# Side-chain swaps in a minibinder against a FilR1 domain protein

The target is the methanogenesis regulatory protein FilR1 middle domain-containing protein from Methanobrevibacter.

Target sequence: MSSNFDNIDNQERFWEDHAIKSIPTRFLKGISSFSGVSSVKSSITEFAKPINVYLENIKKSTDICMILPVFSKIFMDSIYEALIDHEGHLDLLTTKTIYDLIVKSDSENYFKALVRDKKIDYYIVEDISNIFFTVSDIFASIFLFYDDSVFDNSEMLLVDGESGIEDAYRFYNSYKKYILK

Starting binder: MKLEVSRVYRSPDDPNRVVVEVELADPSLGFHGRQRIEVDDPGERRRIRLTLVFVTGESREVLVDFSKPEEVER

Co-folded model of the target and the binder:
Amino acid sequence: MSSNFDNIDNQERFWEDHAIKSIPTRFLKGISSFSGVSSVKSSITEFAKPINVYLENIKKSTDICMILPVFSKIFMDSIYEALIDHEGHLDLLTTKTIYDLIVKSDSENYFKALVRDKKIDYYIVEDISNIFFTVSDIFASIFLFYDDSVFDNSEMLLVDGESGIEDAYRFYNSYKKYILK
Amino acid sequence: MKLEVSRVYRSPDDPNRVVVEVELADPSLGFHGRQRIEVDDPGERRRIRLTLVFVTGESREVLVDFSKPEEVER
């Protein structure tokens, strides 16, 4: 059975009925060309699998780049832990709304301290694509939103090979240049 | 965390499977999401209690009505 056939099916289903109109077509095409993409799906026996796999990879990461259109204290706490434990760095693209939630939830001042120490560089944009994109030194991942703007917890695209991670870095840098101009 | 079934419909990819949509909300963690779980069509069963198992081993139960799955187009 061809793995190419399975990859094509996963990518088509991953994108269907999701809020992708905010993502310029050339970037969608860029993601479809990433090397070594796999799908992590939730199931009855592993209900939180996509989120848990994401958090496990974040906690092992040192240098992280992120398109962040969603707020979650769990995501942020795992990022702070990784940056502190590994003397790492976060490059963050987000919105004013999400930034305000990050600051409001930062009761222990981790975000504030990490920004002060130049471990976090953040950029606030007015309109960000509805794509939760992460690339680090060890993985890349993509989560989407449904057409009604609710976060889709059930499936994550995962890239954990060196070639695919390099593809994801090129994607991130190209997107950052596009959205900040 | 609160879990609530919001939709049950026949899988567009496999006529022998049914999709269950579960809303997840945890206001204390600032979280709202939705998960789609695809399961084998139970056939003659009408209501089934599904046990959702987390990676930690924790489980939650939801009651799902499989008697009349929605037909959906994509």

All structures and outcomes here are computed, and none has been measured in an experiment.

## Strand 3 and its neighbours

Q: Binder V53, on strand 4, only grazes target F47. What does V53->Y do?

A: Computed binding holds steady, so the starting design remains the parent. The tyrosine merely brushes target F47 and A48, probably too lightly to matter.

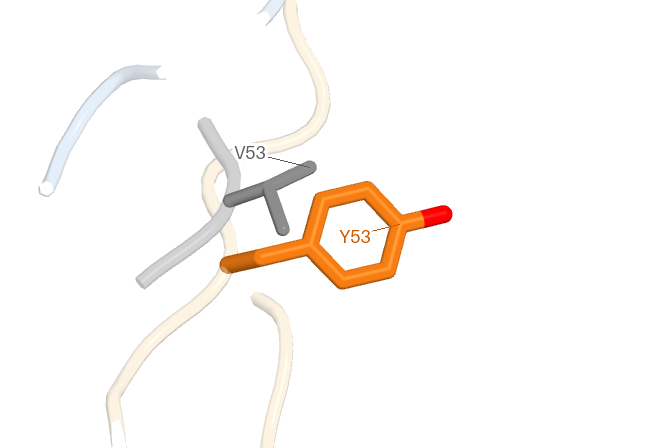
V53->Y, with the old binder laid onto the new pose, the old side chain gray and the new orange; target residues, blue in close-ups, are too distant to draw. These views use one predicted model apiece and draw its polar contacts as dashes; a bond that most other predictions lack is treated as absent in the text.

Q: On strand 3, binder Q35 hydrogen-bonds to target S42 and the F47 backbone, and lies against F47, N153 and S154. How does Q35->N fare?

A: Computed binding goes up, and this design becomes the parent. Asparagine keeps the S42 bond and the same neighbours. No added contact explains the gain, though the shorter amide may fit more comfortably.

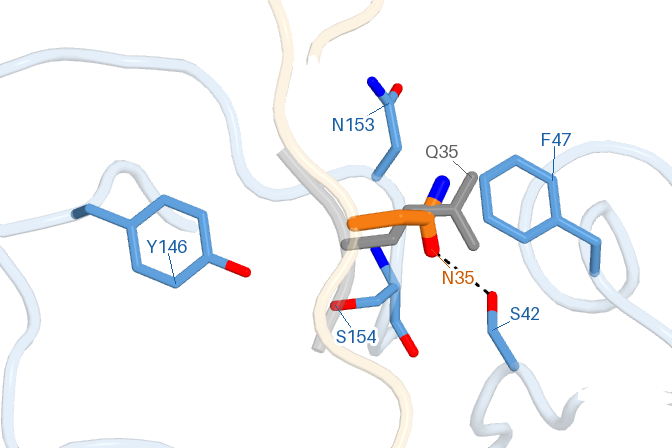
Q35->N with target S42, F47, Y146, N153 and S154.

Q: Binder V18, on strand 2, has no lasting contact with the target. Does V18->I matter?

A: Predicted binding is about the same, and the parent stays. Isoleucine also remains clear of the target.

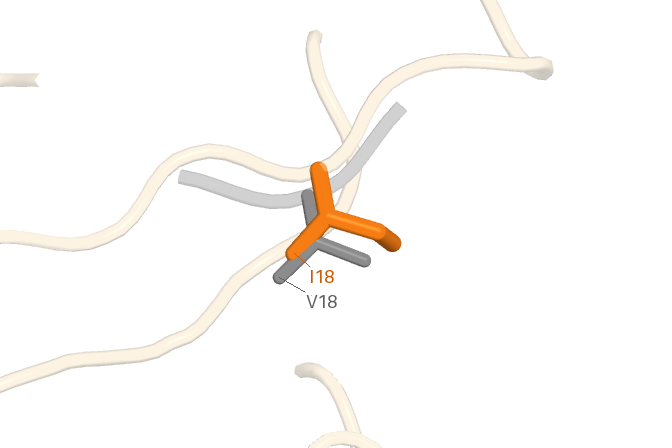
V18->I, with no target residue near enough to draw.

Q: Binder I37, on strand 3, rests against target S42, S43, I44 and F47. What follows from I37->Q?

A: Computed binding scarcely moves, so the swap is not kept. Glutamine hydrogen-bonds to S42 but leaves I44 and F47, while binder D13 loses its salt bridge to target R13. Gains and losses may cancel.

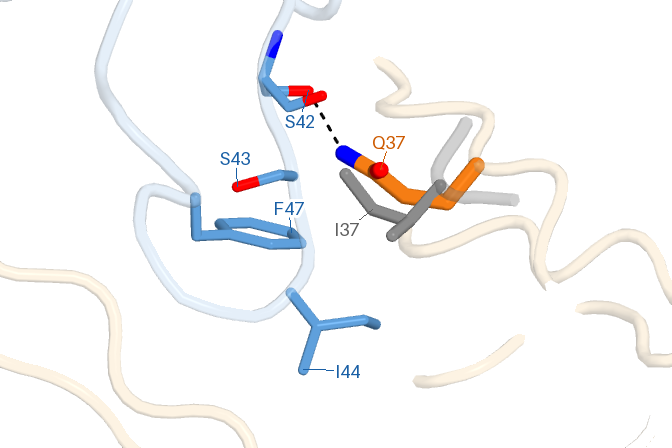
I37->Q with target S42, S43, I44 and F47.

## Strands 2 and 4 and the adjoining loops

Q: In the parent, binder F54 on strand 4 just skims target N52. What about F54->T?

A: This is expected to be a much stronger binder, and it is the new parent. Threonine itself only brushes target A48. Elsewhere, binder L29 gains a backbone hydrogen bond to target K73 and contact with I74, and binder F31 meets target N153. Removing the ring probably lets the binder settle differently.

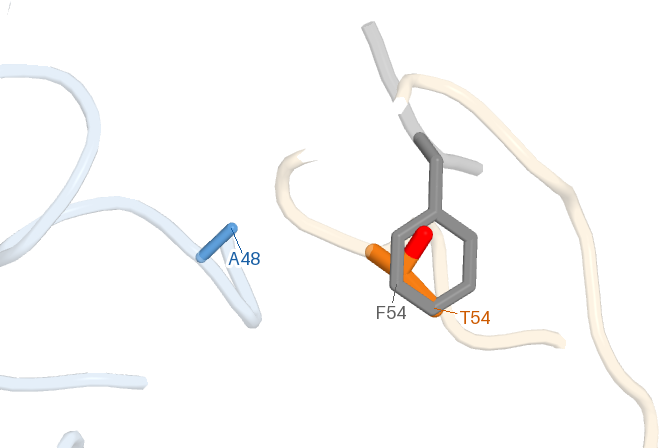
F54->T with target A48, the old binder laid onto the new pose.

Q: Binder L24, on strand 2, leans on target F47. What happens with L24->K?

A: Computed binding goes down sharply, and the parent stands. Lysine makes no lasting target contact, and binder L29 lets go of target K73. A charged side chain is likely a poor replacement for hydrocarbon beside that aromatic ring.

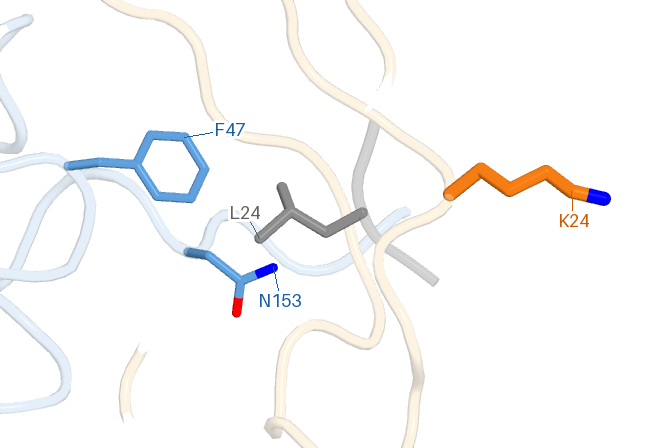
L24->K with target F47 and N153.

Q: Binder T54 brushes target A48, and binder V55, in the following loop, touches target I51 and I74. How does T54->S + V55->A turn out?

A: The pair is expected to give a weaker binder and is dropped. Serine still grazes A48, but alanine reaches only I51, and binder L29 loses target K73's backbone bond and I74. Thinner hydrophobic contact may be responsible, though this round cannot separate the swaps.

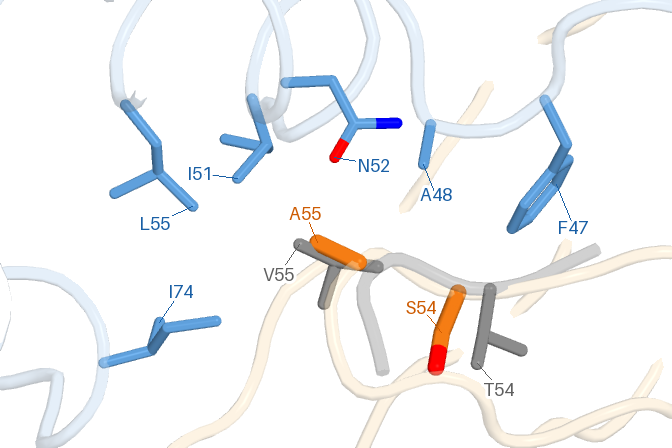
T54->S + V55->A with target F47, A48, I51, N52, L55 and I74.

Q: Starting again from binder V55 against target I51 and I74, what does V55->L bring?

A: Computed binding goes down a long way, so valine stays. Leucine touches both isoleucines, yet binder L29 again slips from its target partners, and binder I37 leaves target S42. The longer side chain may push the binder out of position.

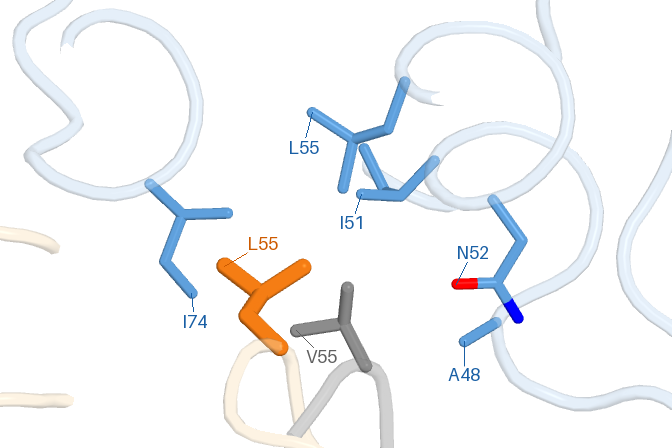
V55->L with target A48, I51, N52, L55 and I74.

## Around target F47 and K73

Q: Binder N35 now hydrogen-bonds to target S42 and the F47 backbone, while binder L52 on strand 4 covers target I44 and F47. What is the effect of N35->Q + L52->N?

A: A much weaker binder is expected, and neither swap is kept. Glutamine preserves the contacts at 35. Asparagine at 52 trades hydrophobic contact for hydrogen bonds to the backbone of target T45 and A48. That trade may be costly, but glutamine already trailed asparagine at 35, so both could contribute.

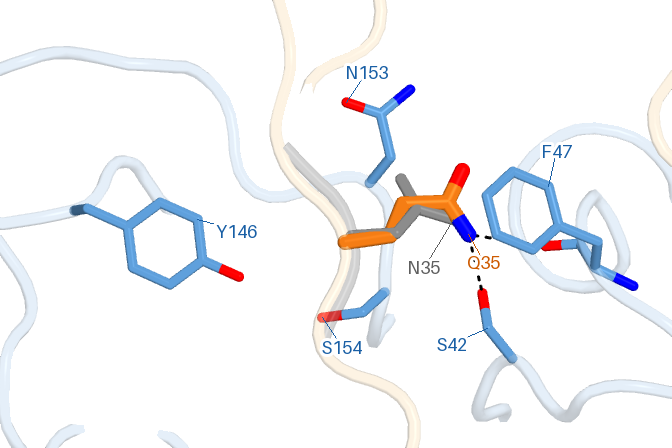
The N35->Q swap with target S42, F47, Y146, N153 and S154.

Q: Binder L3, on strand 1, touches target F47, and binder L52 touches I44 and F47. Where does L3->H + L52->I lead?

A: Computed binding goes down steeply, leaving the parent in place. The variant has no reliable modelled pose. Either added polarity at 3 or branching near the backbone at 52 might disturb the surface meeting F47.

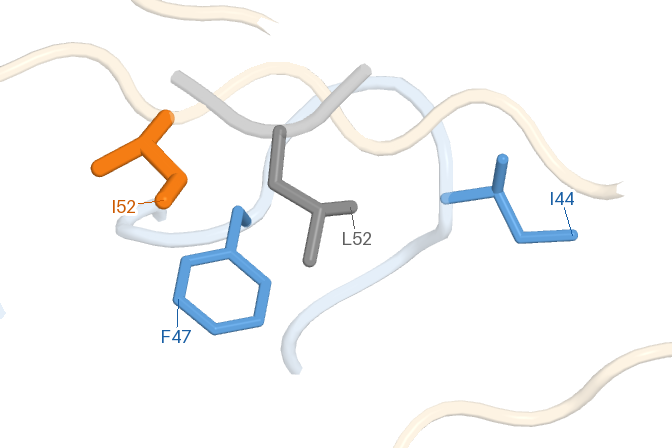
The L52->I swap with target I44 and F47.

Q: In a loop, binder L29 makes a backbone hydrogen bond to target K73 and lies against K73 and I74. What does L29->A change?

A: Predicted binding stays level, and the parent is retained. Alanine loses the bond and only skims target F71, S72 and K73, while binder F31 and H32 pick up target F151 and V150. L29's contacts seem replaceable, so their loss alone probably does not explain the earlier drops.

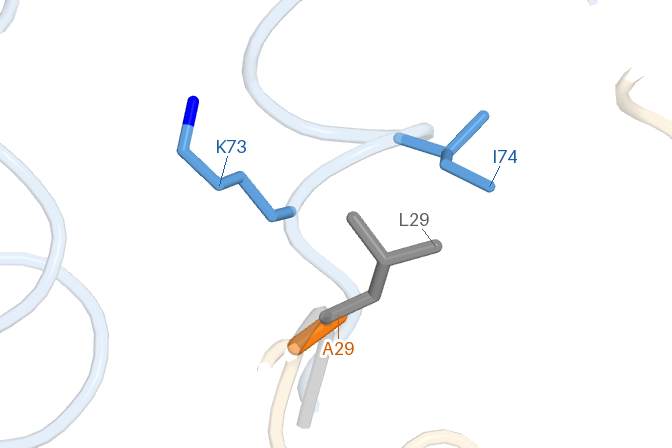
L29->A with target K73 and I74.

## The central strands

Q: Binder N35 sits among target F47, N153 and S154, hydrogen-bonding to S42 and the F47 backbone. How does N35->Y compare?

A: It is expected to be a far weaker binder and is set aside. Tyrosine keeps the neighbours but neither hydrogen bond, and binder L24 parts from target F47. The site appears to suit a compact amide better than a bulky ring.

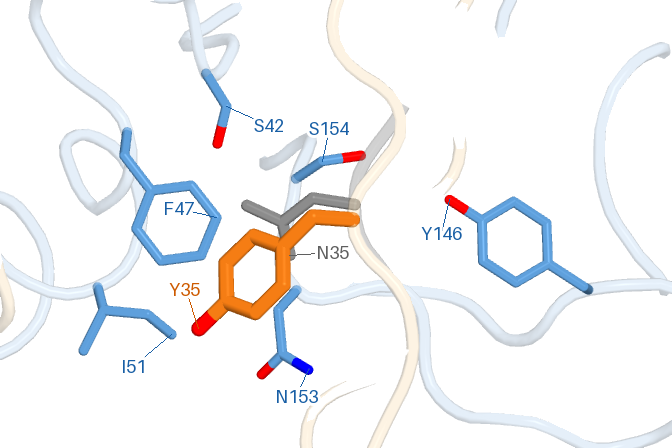
N35->Y with target S42, F47, I51, Y146, N153 and S154.

Q: Binder R34, on strand 3, forms a salt bridge with target D148, lies along Y146 and V150, and hydrogen-bonds through its backbone to Y146, F151 and N153. What comes of R34->F?

A: Computed binding goes down heavily, so arginine stays. No dependable pose emerges. Phenylalanine cannot pair with D148's charge, and its ring may also upset the backbone pairing.

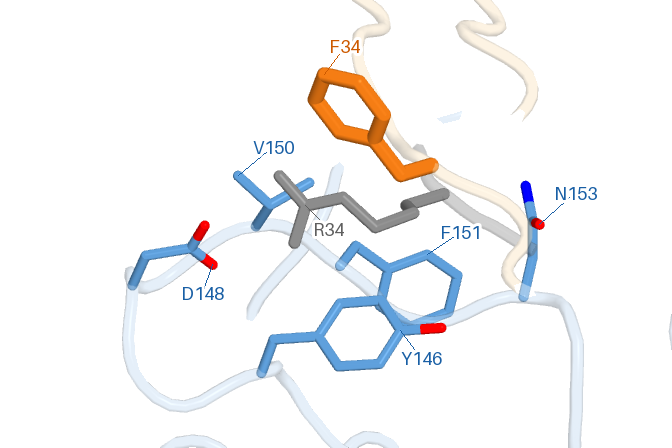
R34->F with target Y146, D148, V150, F151 and N153.

Q: Binder L52 contacts target I44 and F47. What does L52->F do on its own?

A: Computed binding goes down, and leucine is kept. Phenylalanine touches the same residues, so the contacts do not explain the decline; its rigid shape may fit less well.

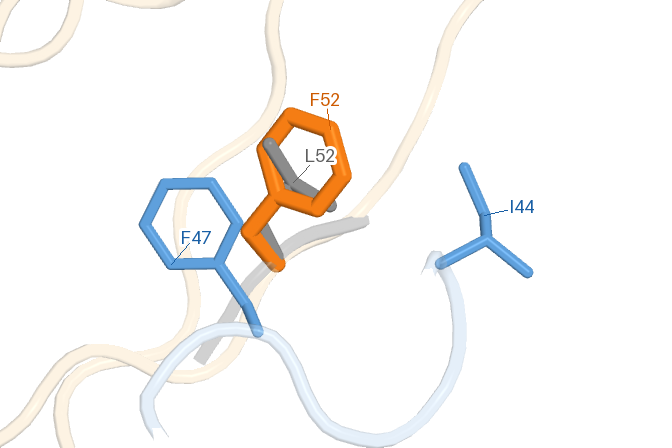
L52->F with target I44 and F47.

Q: Binder L24 rests on target F47, while binder P69, in a loop, has no regular target contact. What results from L24->I + P69->V?

A: This design is expected to be a stronger binder and becomes the parent. Isoleucine keeps F47 and adds target N153, while valine stays away from the target. A closer fit at 24 is plausible, but an indirect effect of replacing proline cannot be excluded.

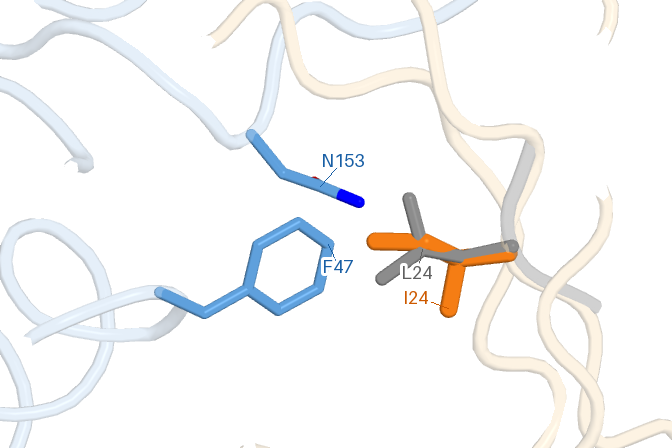
The L24->I swap with target F47 and N153.

Q: Binder V22, on strand 2, also meets target F47. How does V22->Y fare?

A: Computed binding goes down greatly, and the parent holds. No trustworthy pose is found. Tyrosine is probably too large for the space beside F47.

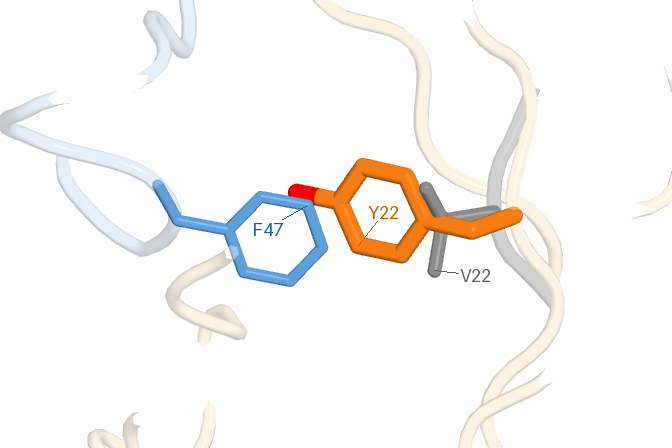
V22->Y with target F47, the variant laid onto the earlier design's pose.

## The whole interface

The best design carries Q35->N + F54->T + L24->I + P69->V and is expected to be a much stronger binder than the starting one.

Final binder: MKLEVSRVYRSPDDPNRVVVEVEIADPSLGFHGRNRIEVDDPGERRRIRLTLVTVTGESREVLVDFSKVEEVER

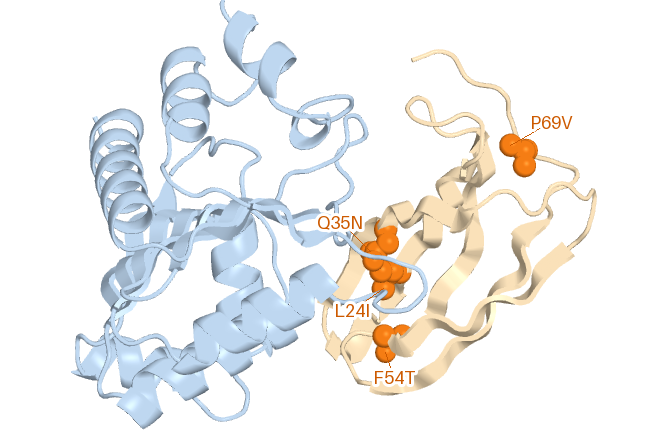
The final complex, with the target pale blue, the binder pale orange and side chains that differ from the start as orange spheres.

The predictions favor aliphatic side chains around target F47, supplied by binder L3, V22, I24 and L52. Along binder strand 3, they favor arginine at 34, pairing with target D148 while its backbone bonds to the target, and a short amide at 35, reaching target S42 and the F47 backbone. Beside target A48 and I51, they prefer threonine to phenylalanine at binder 54, and valine to leucine at 55. Binder positions 18, 29, 37 and 53 tolerate the swaps tried.

By these predictions, a design should avoid rings at binder 22, 34, 35 and 52, and lysine at 24. Polar side chains at 3 and 52 are also suspect, though they were tried only alongside other swaps.